Biochemist: Which surface does this nanobody cover?

Structural biologist: A mostly loop-built patch of a Mycobacteriaceae antibiotic biosynthesis monooxygenase, bordered by a strand and a helix. The structures are computed, and every effect comes from comparing predicted interfaces, not from measurement.

Biochemist: Here are the sequences, numbered sequentially rather than by an antibody scheme.

Target: MSPTLLHLPILAGQTPETKEFLAELSGPRAQAYAESQRALEVGKEAWFITRSGDDDILVAYLESVDFAVALQRMSASAQPFDRWFKDRLRSCTGLDLDNPPAMSLPELAAYYTES

Starting nanobody: EVQLVESGGGLVQAGDSLRLSCTASGRTSSIRGTAWFRQAPGKEREFVSVIAKYFGWTDYADSVRGRFSISADSAKNTVYLQMNSLKPEDTAVYYCAVSKIYSGSGARPEELYDHWGQGTQVTVSS

Modelled complex:
Amino acid sequence: MSPTLLHLPILAGQTPETKEFLAELSGPRAQAYAESQRALEVGKEAWFITRSGDDDILVAYLESVDFAVALQRMSASAQPFDRWFKDRLRSCTGLDLDNPPAMSLPELAAYYTES
Amino acid sequence: EVQLVESGGGLVQAGDSLRLSCTASGRTSSIRGTAWFRQAPGKEREFVSVIAKYFGWTDYADSVRGRFSISADSAKNTVYLQMNSLKPEDTAVYYCAVSKIYSGSGARPEELYDHWGQGTQVTVSS
Repeated sequence: MSPTLLHLPILAGQTPETKEFLAELSGPRAQAYAESQRALEVGKEAWFITRSGDDDILVAYLESVDFAVALQRMSASAQPFDRWFKDRLRSCTGLDLDNPPAMSLPELAAYYTES
Repeated sequence: EVQLVESGGGLVQAGDSLRLSCTASGRTSSIRGTAWFRQAPGKEREFVSVIAKYFGWTDYADSVRGRFSISADSAKNTVYLQMNSLKPEDTAVYYCAVSKIYSGSGARPEELYDHWGQGTQVTVSS
């Protein structure tokens, strides 16, 4: 699996909504989230909120078989959880996962895993 | 709210270059995409170019691809449209517009854009 990092500045005033969105992933929606991640072939995903300048930044770290394929599958998905996920991410960050732009992602510079 | 001011328009000759600026003020942290549109006399307003703030993704209308270049200076909250090899057909009022949504194919329709500038006139004489 390959690591991917996303930096998604949170829209002004949307940090509380972003925290609620993330809490639902580990709370009432945890099983649907796990099923969605399996369908995307994402084996790990961690979400962080940090501050950079005047912005709060939603940071996603994930490990997937193929991120470009995962992105295409999410874009094409009409599953109820995936539609909810895309709507919440759009509301929090402005990213349109139904029509994702080509993304210049952070370069993986070093990686350790214990085998 | 966001306010947008375009500048850099003017009268030039065919083949010349011109650089337009769009400077944003106010609640600029919600801007995700900035686009240029243009409206020629008697025609509908049309998409010219777009830049996505955090991913550096750009797109261009076919009529300007290879001649126009969009760029951003985030320190100045300014987006530029470098227009090279200008033709009389490029004569129009040029508008900048911003959206809190950044999208690939969904970034071309006018309906995505929440705030618009007043426009700047570009006139290209033959």

What does tyrosine in place of Arg32, in the binder's CDR1, do?

Structural biologist: Predicted binding is far weaker. Arginine hydrogen-bonds to the target backbone at Pro9, Ile10 and Thr93, and lies against Pro9 and Leu11. Tyrosine yields no reliable pose, probably because its rigid ring cannot reproduce those bonds.

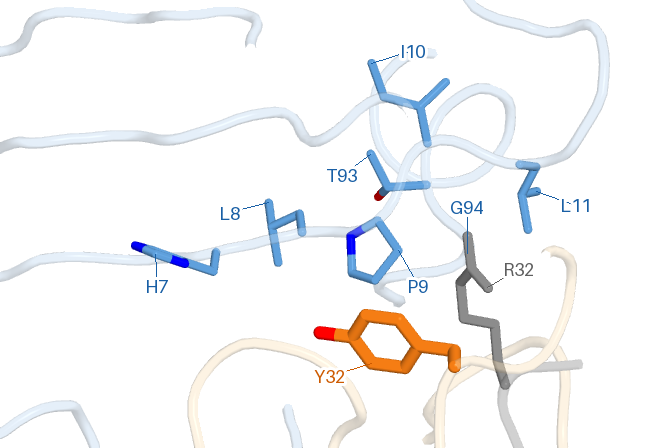
Tyrosine in place of Arg32 near target Pro9, Ile10 and Thr93, with the old side chain gray, the new orange and the target blue. The close-ups each come from a single predicted structure, whose polar contacts are dashed; the description keeps to bonds found in a majority of the models.

Biochemist: And tryptophan in place of Arg27 in CDR1, with alanine in place of Ser103 in CDR3?

Structural biologist: The pair badly underperforms in silico, with no dependable placement. Arg27 only grazes target Ala12, while Ser103 hydrogen-bonds to target Asp96 and the Asn99 backbone. Losing that hydroxyl is a plausible cause, but tryptophan may contribute.

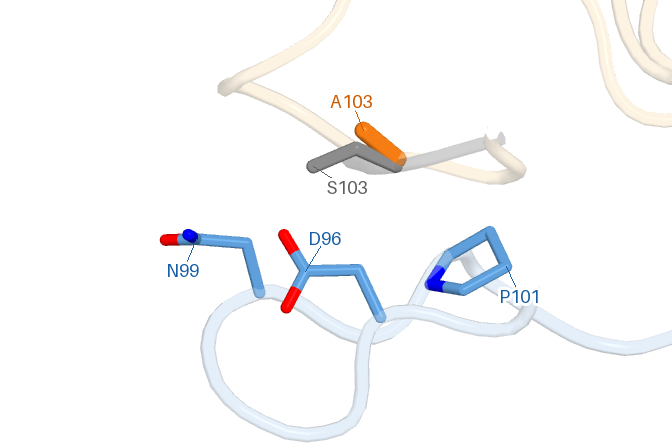
Alanine in place of Ser103, with target Asp96, Asn99 and Pro101.

Biochemist: Leucine in place of Ser105, in CDR3?

Structural biologist: It is predicted to weaken binding greatly. Serine hydrogen-bonds to target Asn99, and leucine leaves the pose uncertain. A greasy, branched side chain may suit this polar neighbor poorly.

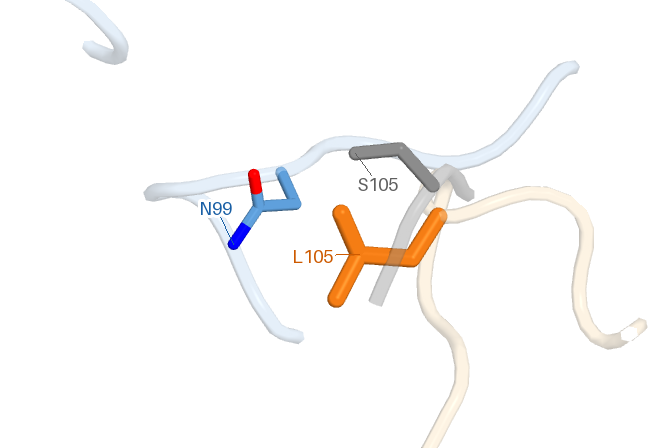
Leucine in place of Ser105, beside target Asn99.

Biochemist: What about asparagine in place of Ser30 in CDR1, plus histidine in place of Ala52 and arginine in place of Lys53 in CDR2?

Structural biologist: Predicted binding is stronger, making this the baseline. Ser30 only brushes target Leu11 and Ala12; the longer asparagine rests on both and hydrogen-bonds to Ala12's backbone. Positions 52 and 53 make no lasting target contact before or after, though nearby packing shifts, so the credit cannot be assigned.

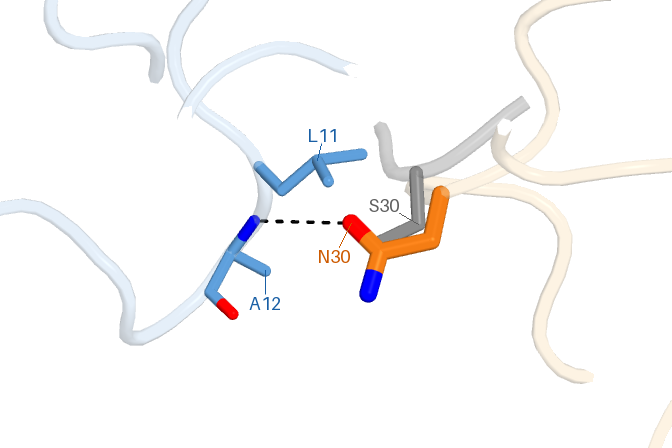
Asparagine in place of Ser30, with target Leu11 and Ala12.

Biochemist: Lysine in place of Arg32, tryptophan in place of Phe55 in CDR2, and leucine in place of Ile101 in CDR3?

Structural biologist: Together they are predicted to destabilize the complex severely, and no convincing pose emerges. In the baseline, Arg32 bonds to the target backbone, Phe55 sits on target His7 and Pro9, and Ile101 on Arg90. Each edit preserves chemical character but alters shape, and this design cannot separate them.

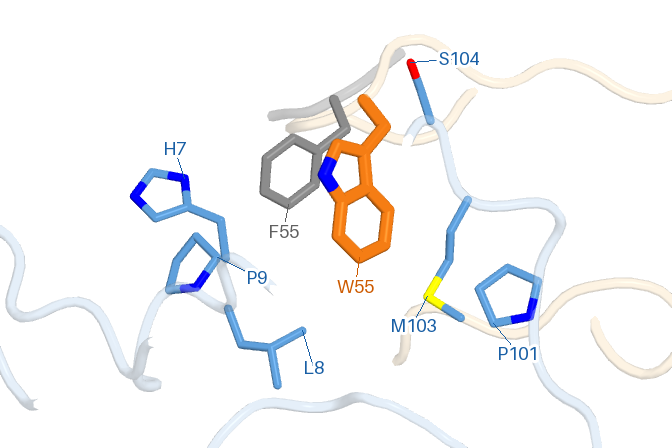
Tryptophan in place of Phe55, near target His7, Pro9 and Met103.

Biochemist: Asparagine in place of Pro109, in CDR3?

Structural biologist: Predicted binding is much stronger, and the edit is kept. Neither residue steadily touches the target. Elsewhere, binder His52 gains target Pro101, Trp57 gains Ala102, and Phe55 moves from His7 and Pro9 to Met103, while Arg32 loses its Ile10 bond. Removing proline's constraint may let the loops settle differently, but local contacts offer no explanation.

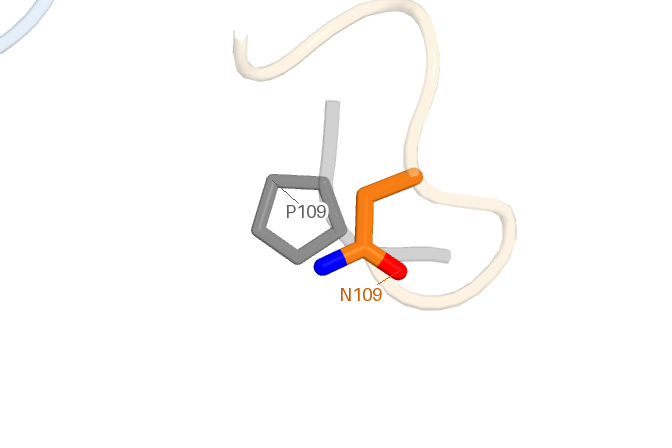
Asparagine in place of Pro109, with no target residue close enough to draw.

Biochemist: Phenylalanine in place of Trp57 in CDR2, with glutamate in place of Tyr102 in CDR3?

Structural biologist: This outperforms the baseline in silico and replaces it. The smaller ring still covers target Pro101 and Ala102. Glutamate keeps the backbone-to-backbone bonds with target Gly94 and Asp96 but gives up Leu95, which binder Phe55 now reaches. Binder Arg32 and Ser103 regain bonds to the target backbone. Either edit could be responsible.

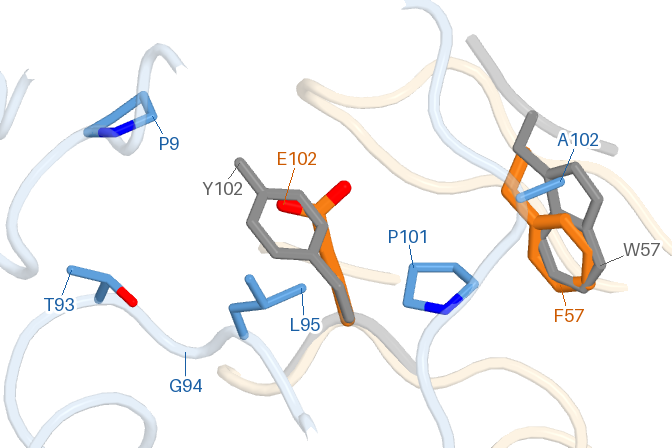
Glutamate in place of Tyr102 and phenylalanine in place of Trp57, near target Gly94, Leu95, Pro101 and Ala102.

Biochemist: Valine in place of Arg32?

Structural biologist: It is predicted to weaken binding sharply. Arginine's bonds to the target backbone vanish, leaving a glancing touch on Leu11, and binder Phe55 loses target Leu95. Valine seems too short, and its side chain cannot donate hydrogen bonds.

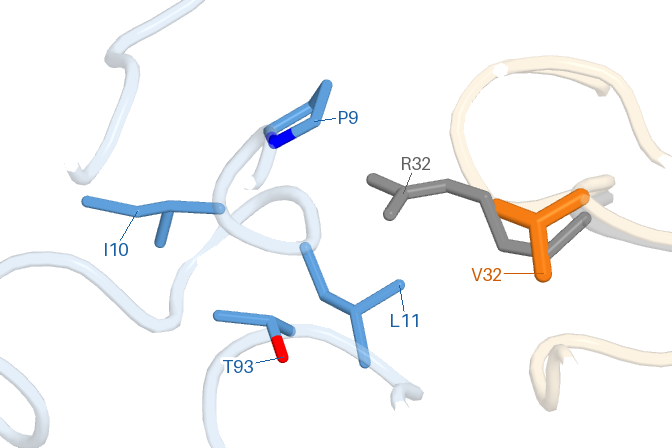
Valine in place of Arg32, with target Pro9, Ile10, Leu11 and Thr93.

Biochemist: Proline in place of Glu102?

Structural biologist: Predicted binding is far weaker, without a trustworthy pose. This position pairs its backbone with target Gly94 and Asp96. Proline lacks an amide hydrogen and restricts the chain, which probably disrupts that pairing.

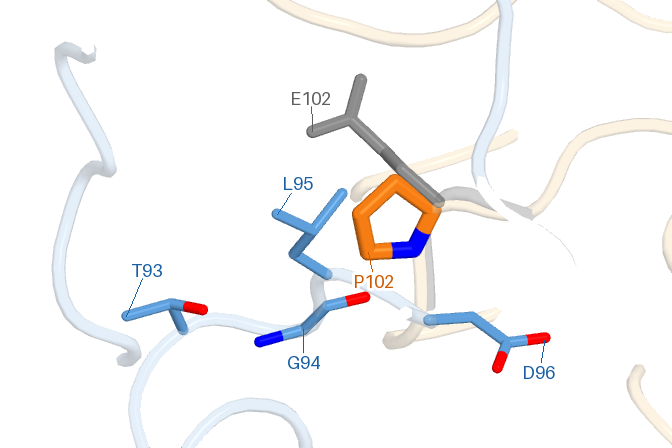
Proline in place of Glu102, laid onto the earlier pose beside target Gly94, Leu95 and Asp96.

Biochemist: Lysine in place of Arg32, by itself?

Structural biologist: Predicted binding is essentially unchanged, so arginine stays. Lysine drops the Ile10 bond and Pro9 packing, but still bonds to the target backbone at Pro9 and Thr93 and rests on Leu11. A long, positive donor seems sufficient. That casts suspicion on lysine's earlier companions, tryptophan and leucine, although the baseline has since changed.

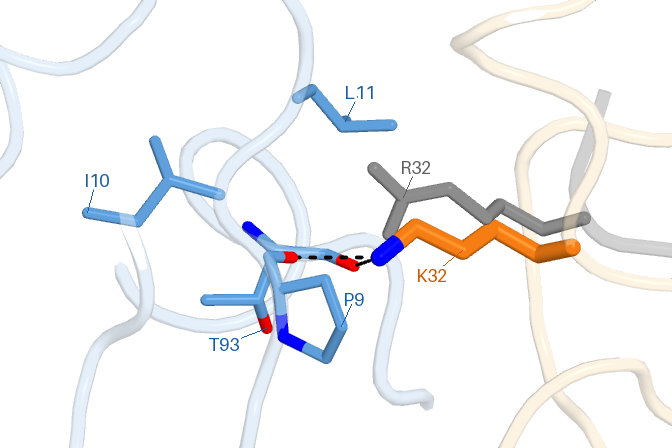
Lysine in place of Arg32, with target Pro9, Ile10, Leu11 and Thr93.

Biochemist: Isoleucine in place of Tyr54, in CDR2?

Structural biologist: It is predicted to strengthen binding and is carried forward. Both residues lie against target Pro9, and binder Arg32 loses its Ile10 bond. A compact hydrophobe may fit the proline ring better, though no new contact accounts for the gain.

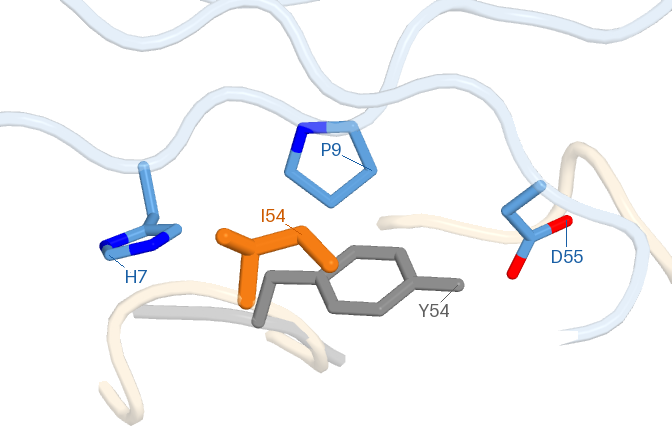
Isoleucine in place of Tyr54, with target His7, Pro9 and Asp55.

Biochemist: Aspartate in place of both Glu102 and Ser105?

Structural biologist: That underperforms in silico. Position 102 keeps its backbone pairing, while 105 now bonds to target Asn99 through its own backbone. Binder Phe55 gains target Pro101 but loses Leu95 and a backbone bond with Ser104, and Arg32 leaves Leu11. Extra negative charge near target Asp96 might contribute, but neither edit is isolated.

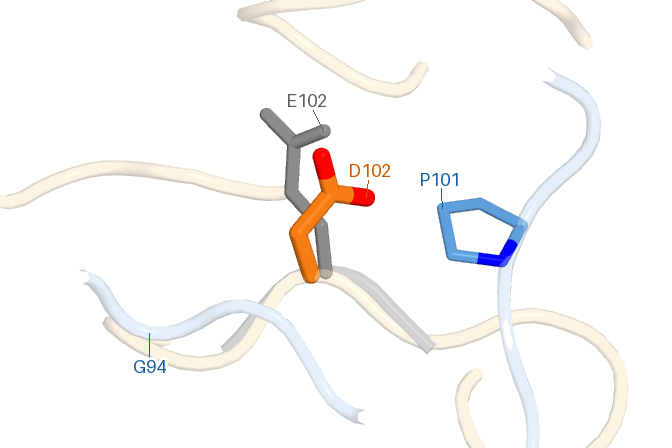
Aspartate in place of Glu102, with target Gly94 and Pro101.

Biochemist: Leucine in place of Ile54, with arginine in place of Gly104 in CDR3?

Structural biologist: The pair is predicted to destabilize the complex markedly. Leucine still meets target Pro9, and arginine keeps the backbone bond with Asn99. However, binder Phe55 and Glu102 gain target Pro101 as His52 loses it, Phe55 leaves Leu95, and Arg32 leaves Leu11. Bulk replacing glycine could force that rearrangement, though leucine may share the blame.

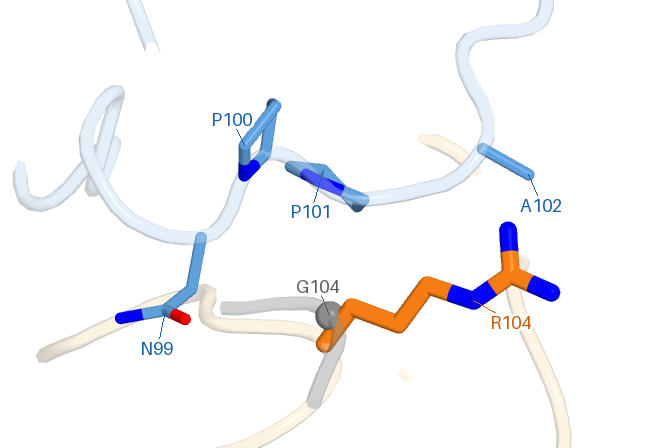
Arginine in place of Gly104, beside target Asn99 through Ala102.

Biochemist: Threonine in place of Asn30 and serine in place of Arg32?

Structural biologist: Predicted binding is much weaker. Threonine merely skims target Ala12, losing asparagine's hydrogen bond and packing, while serine makes none of arginine's contacts. Both are polar, so the likely problem is reach.

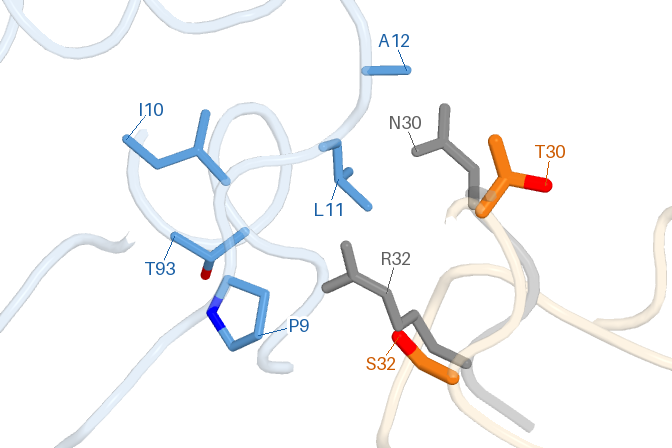
Serine in place of Arg32 and threonine in place of Asn30, near target Pro9 through Ala12 and Thr93.

Biochemist: Glutamine in place of Ser105?

Structural biologist: It performs about equally in silico, and serine is retained. Glutamine only grazes target Asn99, so serine's hydrogen bond appears dispensable. Given leucine's result, polarity may matter more here than that bond.

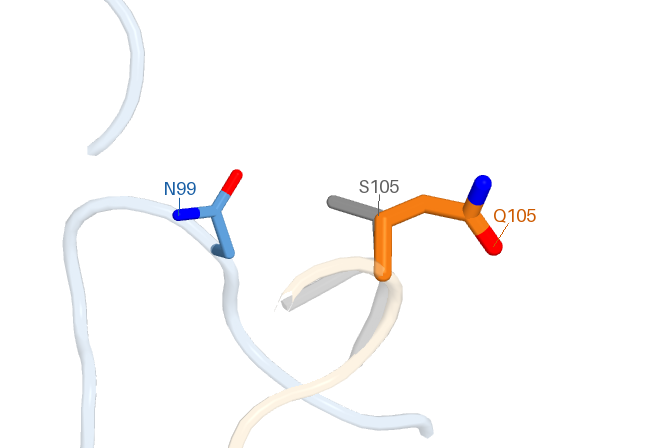
Glutamine in place of Ser105, beside target Asn99.

Biochemist: Asparagine in place of Phe55?

Structural biologist: It is predicted to weaken binding drastically, leaving no credible pose. The ring nestles against target Leu8, Leu95 and Met103, while its backbone bonds with Ser104. A small polar amide probably cannot fill that hydrophobic patch.

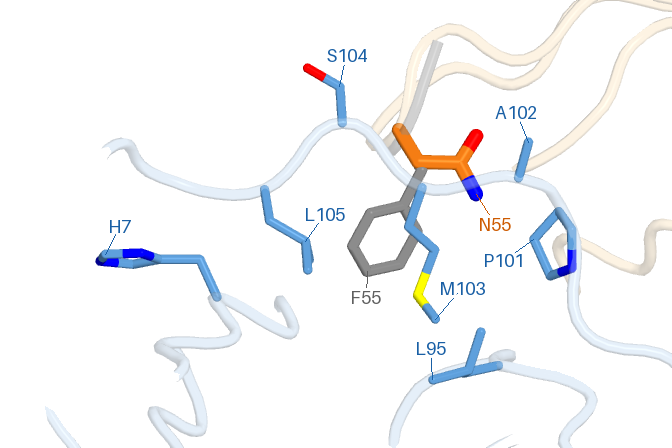
Asparagine in place of Phe55, laid onto the earlier pose near target Leu95, Met103 and Ser104.

Biochemist: Which design is best overall?

Structural biologist: The baseline carrying Asn30, His52, Arg53, Ile54, Phe57, Glu102 and Asn109. Its modelled interface is confident, and predicted binding is far stronger than at the start.

Final nanobody: EVQLVESGGGLVQAGDSLRLSCTASGRTSNIRGTAWFRQAPGKEREFVSVIHRIFGFTDYADSVRGRFSISADSAKNTVYLQMNSLKPEDTAVYYCAVSKIESGSGARNEELYDHWGQGTQVTVSS

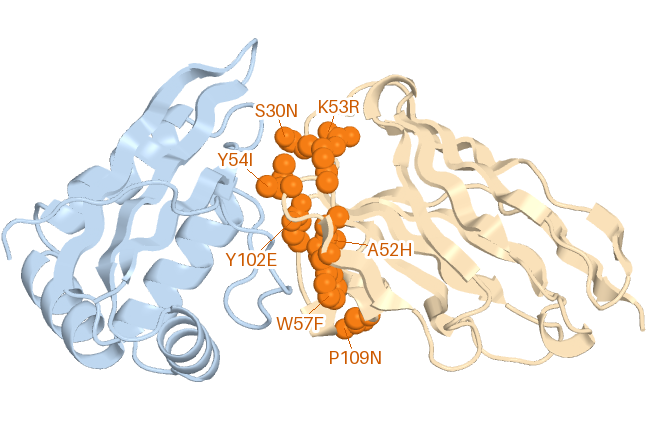
The final complex, with the target pale blue, the binder pale orange and changed side chains as orange spheres.

Biochemist: So what does this target want from a binder?

Structural biologist: The predictions favor bonds to its backbone alongside well-fitted hydrophobic packing. CDR1 wants arginine or lysine at 32, reaching target Pro9 and Thr93, with Asn30 beside Ala12. In CDR2, they favor Ile54 on target Pro9, Phe55 against Leu8, Leu95 and Met103, and an aromatic at 57 over Pro101 and Ala102. Binder residues 102 to 104 should keep their hydrogen bonds to target Gly94, Asp96 and Asn99, with serine or glutamine at 105 and asparagine rather than proline at 109. They disfavor short or aromatic residues at 32, a small polar residue at 55, proline at 102 and leucine at 105. Less certainly, avoid removing the hydroxyl at 103 or adding bulk at 104.